Engineer: What surface does this nanobody cover on its target, a bacterial response regulator? Here are the sequences.

Target: MEKTRIMIVEDESKLIMLMEEVLSDVGYYICKSVTSGEEAIKSVEQEKPDIILMDIDLNGKMDGIEAAREIRSRFSIPIIFLTGHKDKETKERAKFVEPSGYFIKPVEFEDLKLKIDNILLSIKKR

Starting nanobody: QVQLQESGGGLVQPGGSLRLSCAASGTFTLSYYVGWYRQAPGKERELVASISRSGLAQYAESVEGRFTISRDNVKNTLYLQMNSLKPEDTAMYYCRDSSTKSWGQGTQVTVSS

The predicted pose of the binder on its target:
Amino acid sequence: MEKTRIMIVEDESKLIMLMEEVLSDVGYYICKSVTSGEEAIKSVEQEKPDIILMDIDLNGKMDGIEAAREIRSRFSIPIIFLTGHKDKETKERAKFVEPSGYFIKPVEFEDLKLKIDNILLSIKKR
Amino acid sequence: QVQLQESGGGLVQPGGSLRLSCAASGTFTLSYYVGWYRQAPGKERELVASISRSGLAQYAESVEGRFTISRDNVKNTLYLQMNSLKPEDTAMYYCRDSSTKSWGQGTQVTVSS
Repeated sequence: MEKTRIMIVEDESKLIMLMEEVLSDVGYYICKSVTSGEEAIKSVEQEKPDIILMDIDLNGKMDGIEAAREIRSRFSIPIIFLTGHKDKETKERAKFVEPSGYFIKPVEFEDLKLKIDNILLSIKKR
Repeated sequence: QVQLQESGGGLVQPGGSLRLSCAASGTFTLSYYVGWYRQAPGKERELVASISRSGLAQYAESVEGRFTISRDNVKNTLYLQMNSLKPEDTAMYYCRDSSTKSWGQGTQVTVSS
């Protein structure tokens, strides 16, 4: 059986562990978890995720929006943003990447699951 | 159908503590993801804290450091320990299992000076 392959991009280790457990329990496969935008860009081609969960607030030289823009320039993989901030400037920056979803932390996992399932259904119906 | 029963609310002074309980009825086993929510008058219901099957938790910023969520998978019960309570914590508190589609009656928490 092929499970939905999810890549997680998040720098907080406790949140990575929580997401890995909860998403695996509902039947997804976490193919890779990385802690930086640079690692995410390097990993996408090899890991071939069906969906990327991208934290906007990443440590290092690039944030999650910048990483998503680079990934989008080379791949058509759906990206869902996660963020702890509600500010309008960040949300407007995120819109230019055309993300498939945008969630404010703490994450409502039932809502996230519904979003992921709907994205994948719409792709398959095309 | 799953039924969850909240208890442990009450009237408390600022700085006080309460411990909420949420018991699942019958043979229902709490699922992979359960949480506490609250709704103050005139506001939207919000996620306060949630916890995975193995005990990994997340919290709303407004309660982090003051509230502790826990679950007992043997007793099939969810808890919320609320310390350093503030008037803004006043709300009806609800528990929710990821498999339920309806809300229970909740338990009222009132923090008044």

Analyst: It covers a helical face and neighbouring loops, where the target's hydrophobic Leu18, Val22, Pro106 and Phe109 lie among the acidic Glu21, Asp25, Glu108 and Glu110. Numbering is sequential along each chain, with no antibody scheme. All structures and binding effects here are computed estimates, untested by experiment. Each candidate is built on and compared with the incumbent, the best design so far.

Engineer: I'm tempted to drop S52E. Would I miss a better binder?

Analyst: No, drop it; predicted binding falls sharply, with no reliable pose. Ser52 in the binder's CDR2 hydrogen-bonds to and rests against target Glu21. Glutamate probably brings repulsion there.

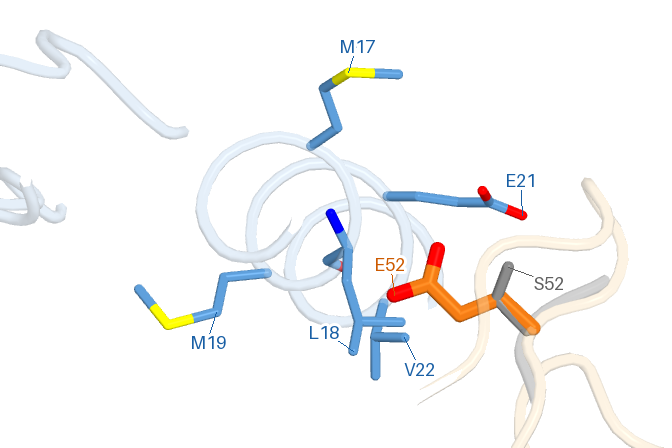
S52E on the incumbent's pose near Leu18, Glu21 and Val22, with the old side chain gray, the new one orange and target residues blue. In every panel, a dashed line is a polar contact in that particular model; a bond that most other predictions lack is treated as absent in the text.

Engineer: Are Y33F, S52D, S54D and Q58L together favourable or unfavourable?

Analyst: Strongly unfavourable in the model, which cannot place the binder confidently. Both serines hydrogen-bond to target Glu21, so aspartates may repel it. Binder Tyr33 and Gln58 also give up the groups that bond to the target's Val107 backbone. No substitution can be blamed alone.

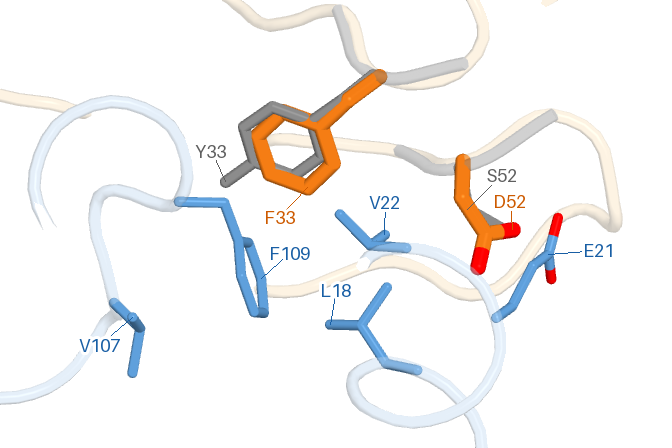
Y33F and S52D on the incumbent's pose, near target Glu21, Val22, Val107 and Phe109.

Engineer: Statement: S52W with Y59F would impair recognition. True?

Analyst: True; predicted recognition suffers badly and the pose becomes uncertain. Binder Tyr59 only grazes target Pro106, so I suspect tryptophan is too bulky beside target Glu21.

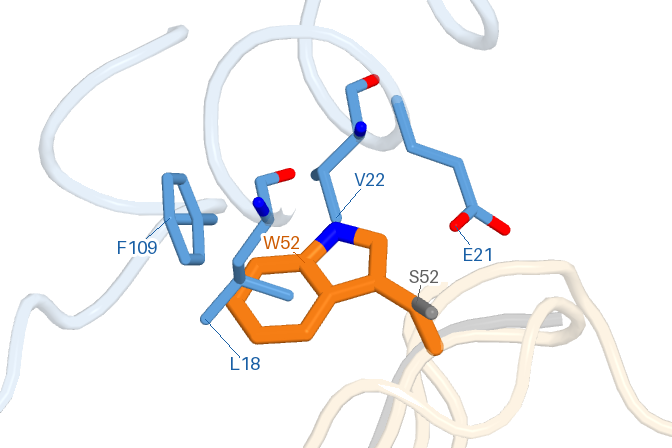
S52W on the incumbent's pose, near target Glu21, Val22 and Phe109.

Engineer: True or false: Y32F with Q58Y changes binding very little.

Analyst: False; predicted binding deteriorates greatly, without a dependable pose. Tyr32 in the binder's CDR1 lies against target Val22, Asp25 and Val26, which phenylalanine could plausibly manage. Binder Gln58 fits against target Leu18 and Pro106 while bonding to Val107, a harder job for a large ring.

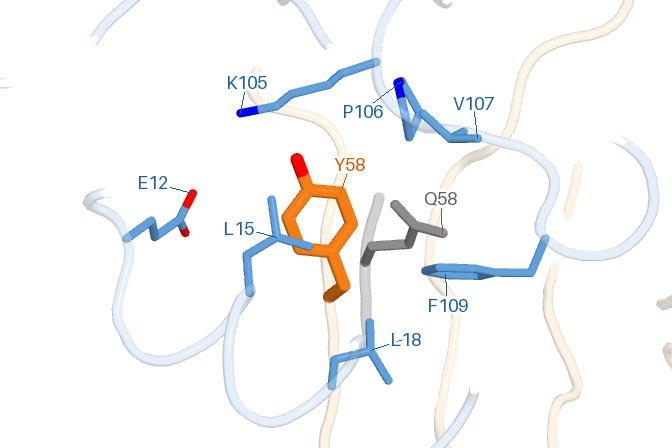
Q58Y near target Leu18, Pro106 and Val107.

Engineer: Do Y32N, S52Y, S54L and T100S tighten or loosen the modelled complex?

Analyst: They loosen it greatly, leaving no settled arrangement. Binder Thr100 has no steady contact, but replacing both serines with larger residues may crowd target Glu21 and cost their hydrogen bonds. The effect of losing the Tyr32 ring can't be separated out.

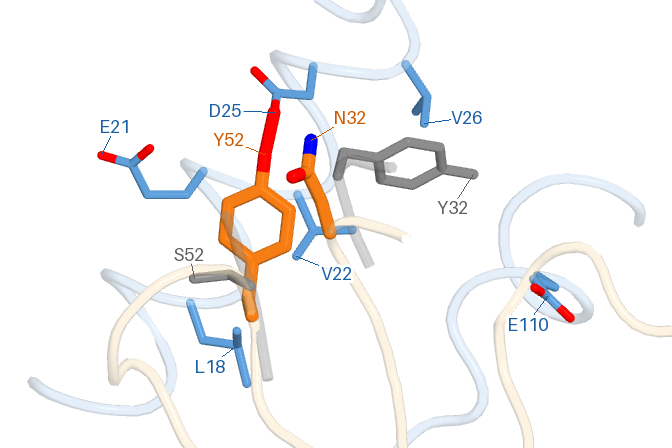
S52Y and Y32N near target Glu21, Val22 and Asp25.

Engineer: Does the nanobody bind better with S54Y and Q58M?

Analyst: No, far worse by prediction, with no trustworthy pose. Methionine cannot reproduce Gln58's hydrogen bond to target Val107, and tyrosine may not fit where Ser54 meets target Glu21.

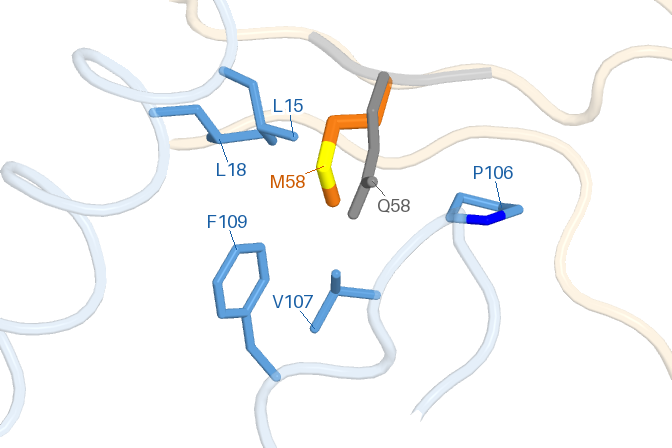
Q58M on the incumbent's pose, near target Leu18, Pro106 and Val107.

Engineer: Would leaving S54T off the panel cost me a better binder?

Analyst: No, predicted binding is about the same, so the incumbent stays. Threonine keeps serine's backbone and side-chain hydrogen bonds to target Glu21 and adds packing, while binder Arg53 gains a salt bridge to that glutamate. These extras bring no clear benefit.

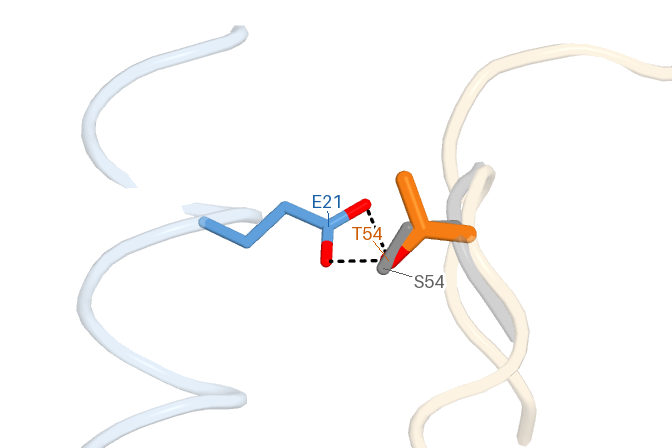
S54T beside target Glu21.

Engineer: State whether Y33N, L56F, A57T and S98I together are favourable.

Analyst: Very unfavourable by prediction; no convincing pose emerges. Binder Tyr33 covers target Val22 and Phe109, and Leu56 lies on target Met17, Leu18 and Glu21. A small polar residue and a rigid ring may suit those spots poorly. Binder Ala57, skimming target Leu18, and Ser98, against target Glu110, change too, so the cause is unclear.

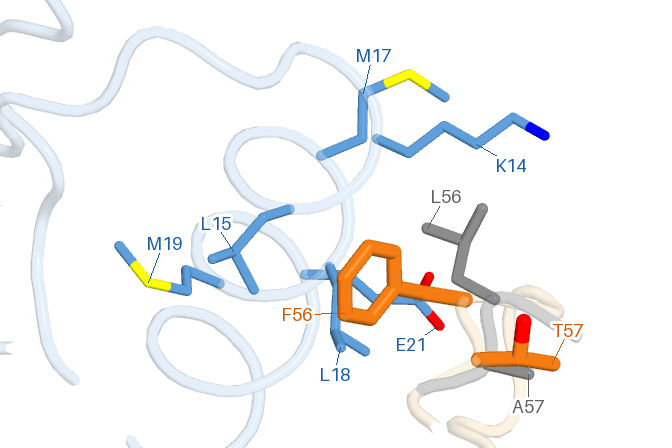
L56F and A57T on the incumbent's pose, near target Met17, Leu18 and Glu21.

Engineer: Statement: Y32W with Y33L would impair recognition. True?

Analyst: Not true; predicted recognition improves, and this becomes the incumbent. Trp32 keeps tyrosine's contacts with target Val22, Asp25 and Val26. Leu33 stays on target Phe109 but gives up Val22 and the Val107 hydrogen bond, and binder Ser52 stops packing against target Glu21. The contacts don't explain the gain, though that Val107 bond is evidently dispensable.

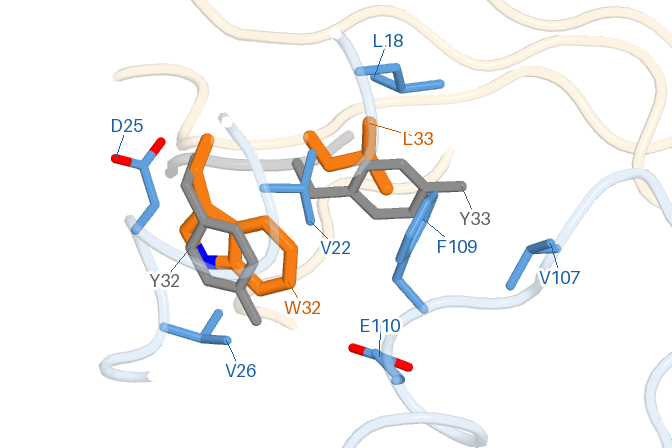
Y32W and Y33L near target Val22, Asp25, Val26 and Phe109.

Engineer: True or false: S52A with L56D makes little difference.

Analyst: False; modelled binding drops steeply and the placement is unreliable. Alanine cannot keep Ser52's hydrogen bond to target Glu21, and aspartate puts a charge where Leu56 covers hydrophobic target Met17 and Leu18. Either could hurt.

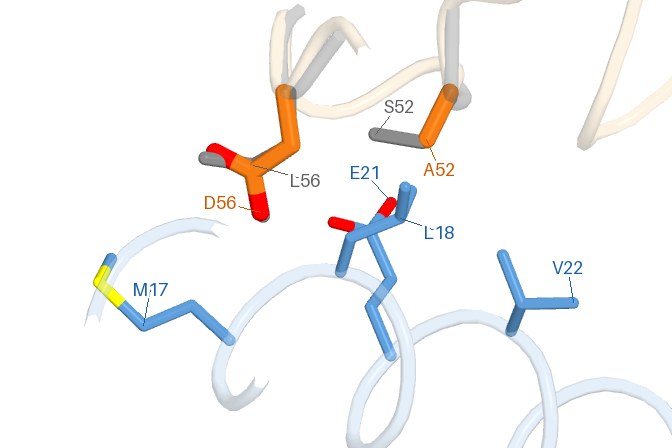
L56D and S52A on the incumbent's pose, near target Met17, Leu18 and Glu21.

Engineer: In the model, does W32N tighten or loosen the complex?

Analyst: It tightens it, giving a new incumbent. Position 32 trades target Val22 and Val26 for Glu21 and keeps Asp25, while binder Leu56 leaves Glu21. A small amide may suit this acidic edge better than a ring. Asparagine's earlier poor showing therefore probably reflects its accompanying substitutions or the different background.

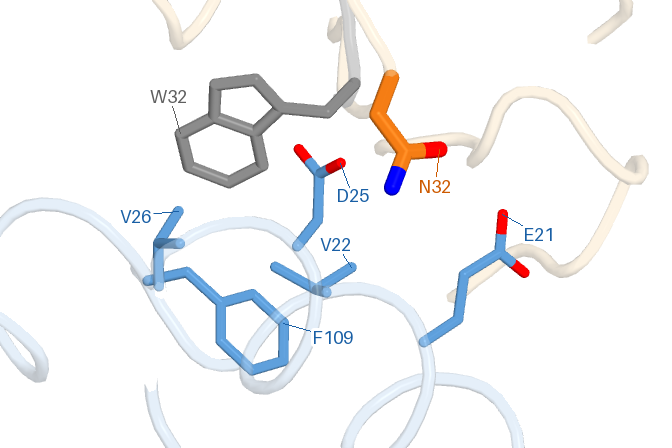
W32N near target Glu21, Val22 and Asp25.

Engineer: Is binding better with A57S?

Analyst: No, about the same by prediction, and it isn't kept. Serine, like alanine, only brushes target Leu18, and its hydroxyl finds no target partner.

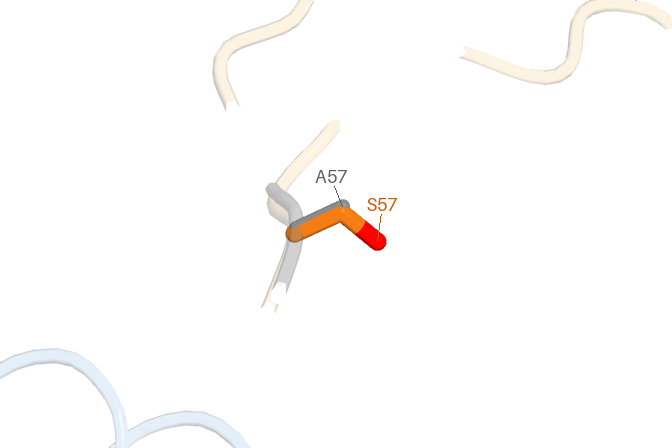
A57S, with no target residue close enough to be drawn.

Engineer: Can I drop L33W, Q58E, R96K and S98K without missing a better binder?

Analyst: Yes; this candidate is predicted to bind far worse and has no credible pose. Tryptophan may crowd the spot where Leu33 now touches target Val22 and Phe109, and glutamate lacks Gln58's donor for the target's Val107 backbone. In the binder's CDR3, Arg96 forms a salt bridge with target Glu110 and Ser98 grazes it; lysines there don't rescue the set.

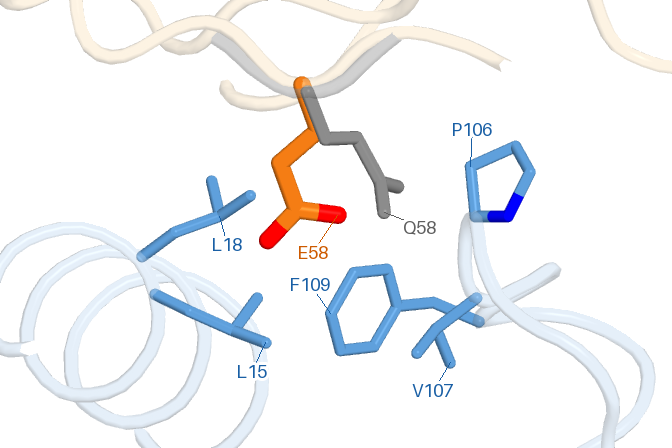
Q58E on the incumbent's pose, near target Leu18, Pro106 and Val107.

Engineer: Is D97K favourable or unfavourable?

Analyst: Unfavourable in the model. Despite its opposite charge, lysine merely skims target Glu110, as aspartate does. Binder Asn32 gains a hydrogen bond to target Asp25, but framework Tyr37 loses its packing on target Glu108, and binder Glu64 nears the like-charged target Glu12. The cost may be indirect.

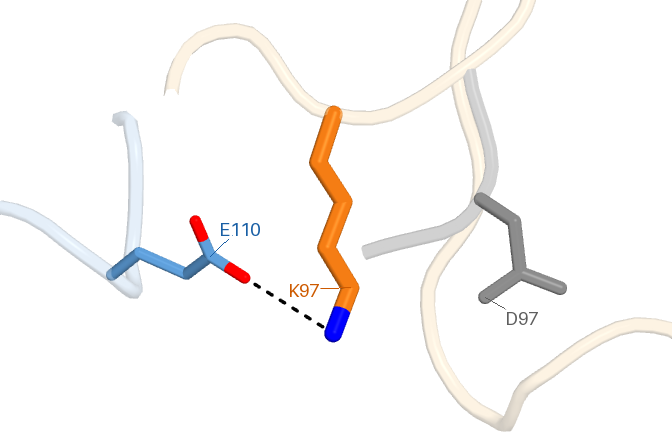
D97K near target Glu110, with the old binder laid onto the new pose.

Engineer: Statement: S52E, Q58I, R96K and S98Y would impair recognition. True?

Analyst: True, severely so by prediction, with no firm pose. Glutamate again faces target Glu21, isoleucine cannot make Gln58's bond to target Val107, and both Arg96 and Ser98 change beside target Glu110. S52E alone sinks the starting design, making it a likely contributor.

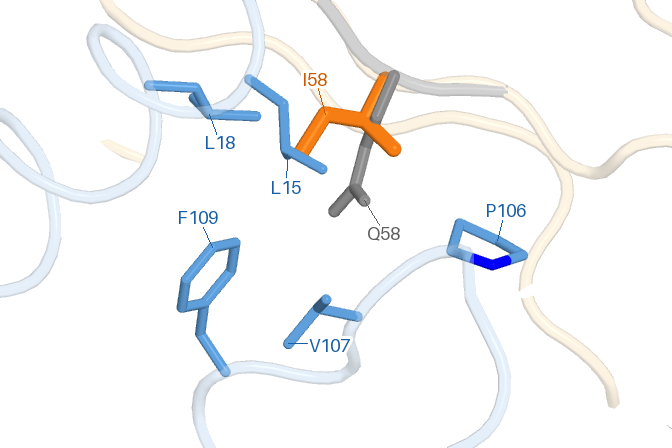
Q58I on the incumbent's pose, near target Leu18, Pro106 and Val107.

Engineer: True or false: L56V changes binding very little.

Analyst: False; predicted binding deteriorates. Valine still touches target Met17 and Leu18, but being shorter may cover them less well. Binder Glu64 also approaches target Glu12.

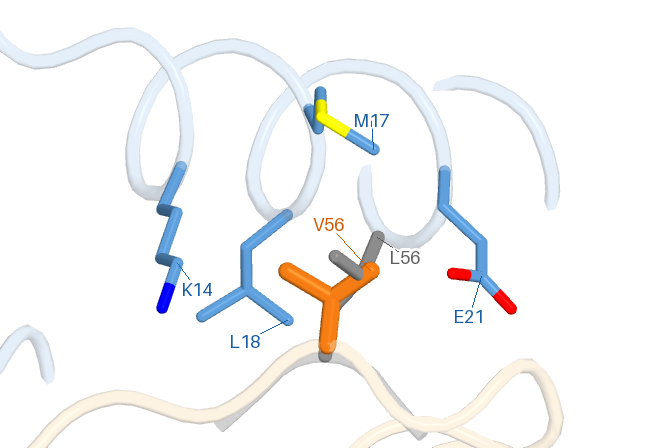
L56V near target Met17 and Leu18.

Engineer: Do F28S, S52H, A57S and S98N tighten or loosen the modelled complex?

Analyst: They tighten it, and all are kept. His52 exchanges serine's hydrogen bond to target Glu21 for one to Asp25, and nestles against Glu21 and Val22. Asn98 turns a glancing contact with target Glu110 into packing and a hydrogen bond, and binder Asn32 bonds to target Asp25. Against that, binder Ser54 loses its bonds to Glu21, and binder Glu64 nears target Glu12. Position 28 has no steady contact and A57S alone looks neutral, so His52 and Asn98 are the likeliest contributors, though neither is isolated.

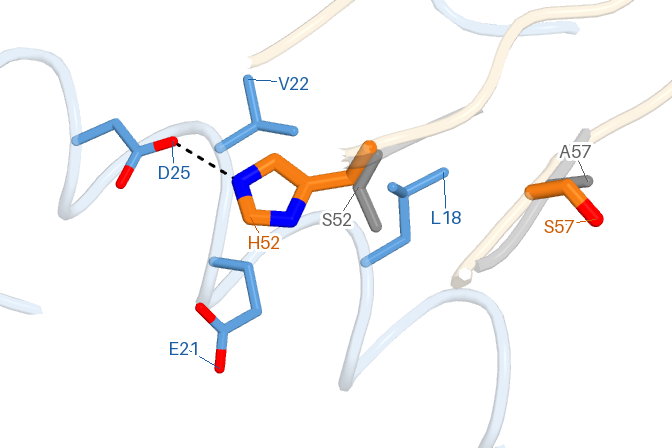
S52H and A57S near target Leu18, Glu21, Val22 and Asp25.

Engineer: Which design is best overall?

Analyst: That one, carrying F28S, Y32N, Y33L, S52H, A57S and S98N. It is predicted to bind far better than the start, with a confidently modelled interface.

Final sequence: QVQLQESGGGLVQPGGSLRLSCAASGTSTLSNLVGWYRQAPGKERELVASIHRSGLSQYAESVEGRFTISRDNVKNTLYLQMNSLKPEDTAMYYCRDNSTKSWGQGTQVTVSS

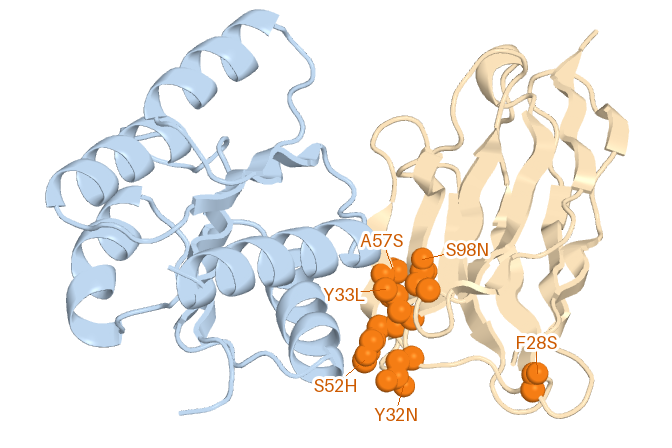
The whole final complex, with the target pale blue, the binder pale orange and side chains that differ from the start as orange spheres.

Engineer: What does this target want from a binder?

Analyst: The predictions favour moderately sized hydrophobic side chains on its nonpolar patches: binder Leu33 on target Val22 and Phe109, Leu56 on Met17 and Leu18, and framework Leu47 and Ala60 on Pro106. Its acids suit hydrogen-bond donors: binder Asn32 and His52 at target Asp25, Tyr37 at Glu108, and Asn98 with the positively charged Arg96 at Glu110. Keep binder Gln58 against target Leu18, Pro106 and the Val107 backbone; every candidate replacing it fares far worse, though always with other substitutions.

The predictions argue against acids facing target Glu21, shortening binder Leu56 and lysine at binder position 97. Tryptophan and tyrosine at 52 also look risky, although the smaller histidine ring fits.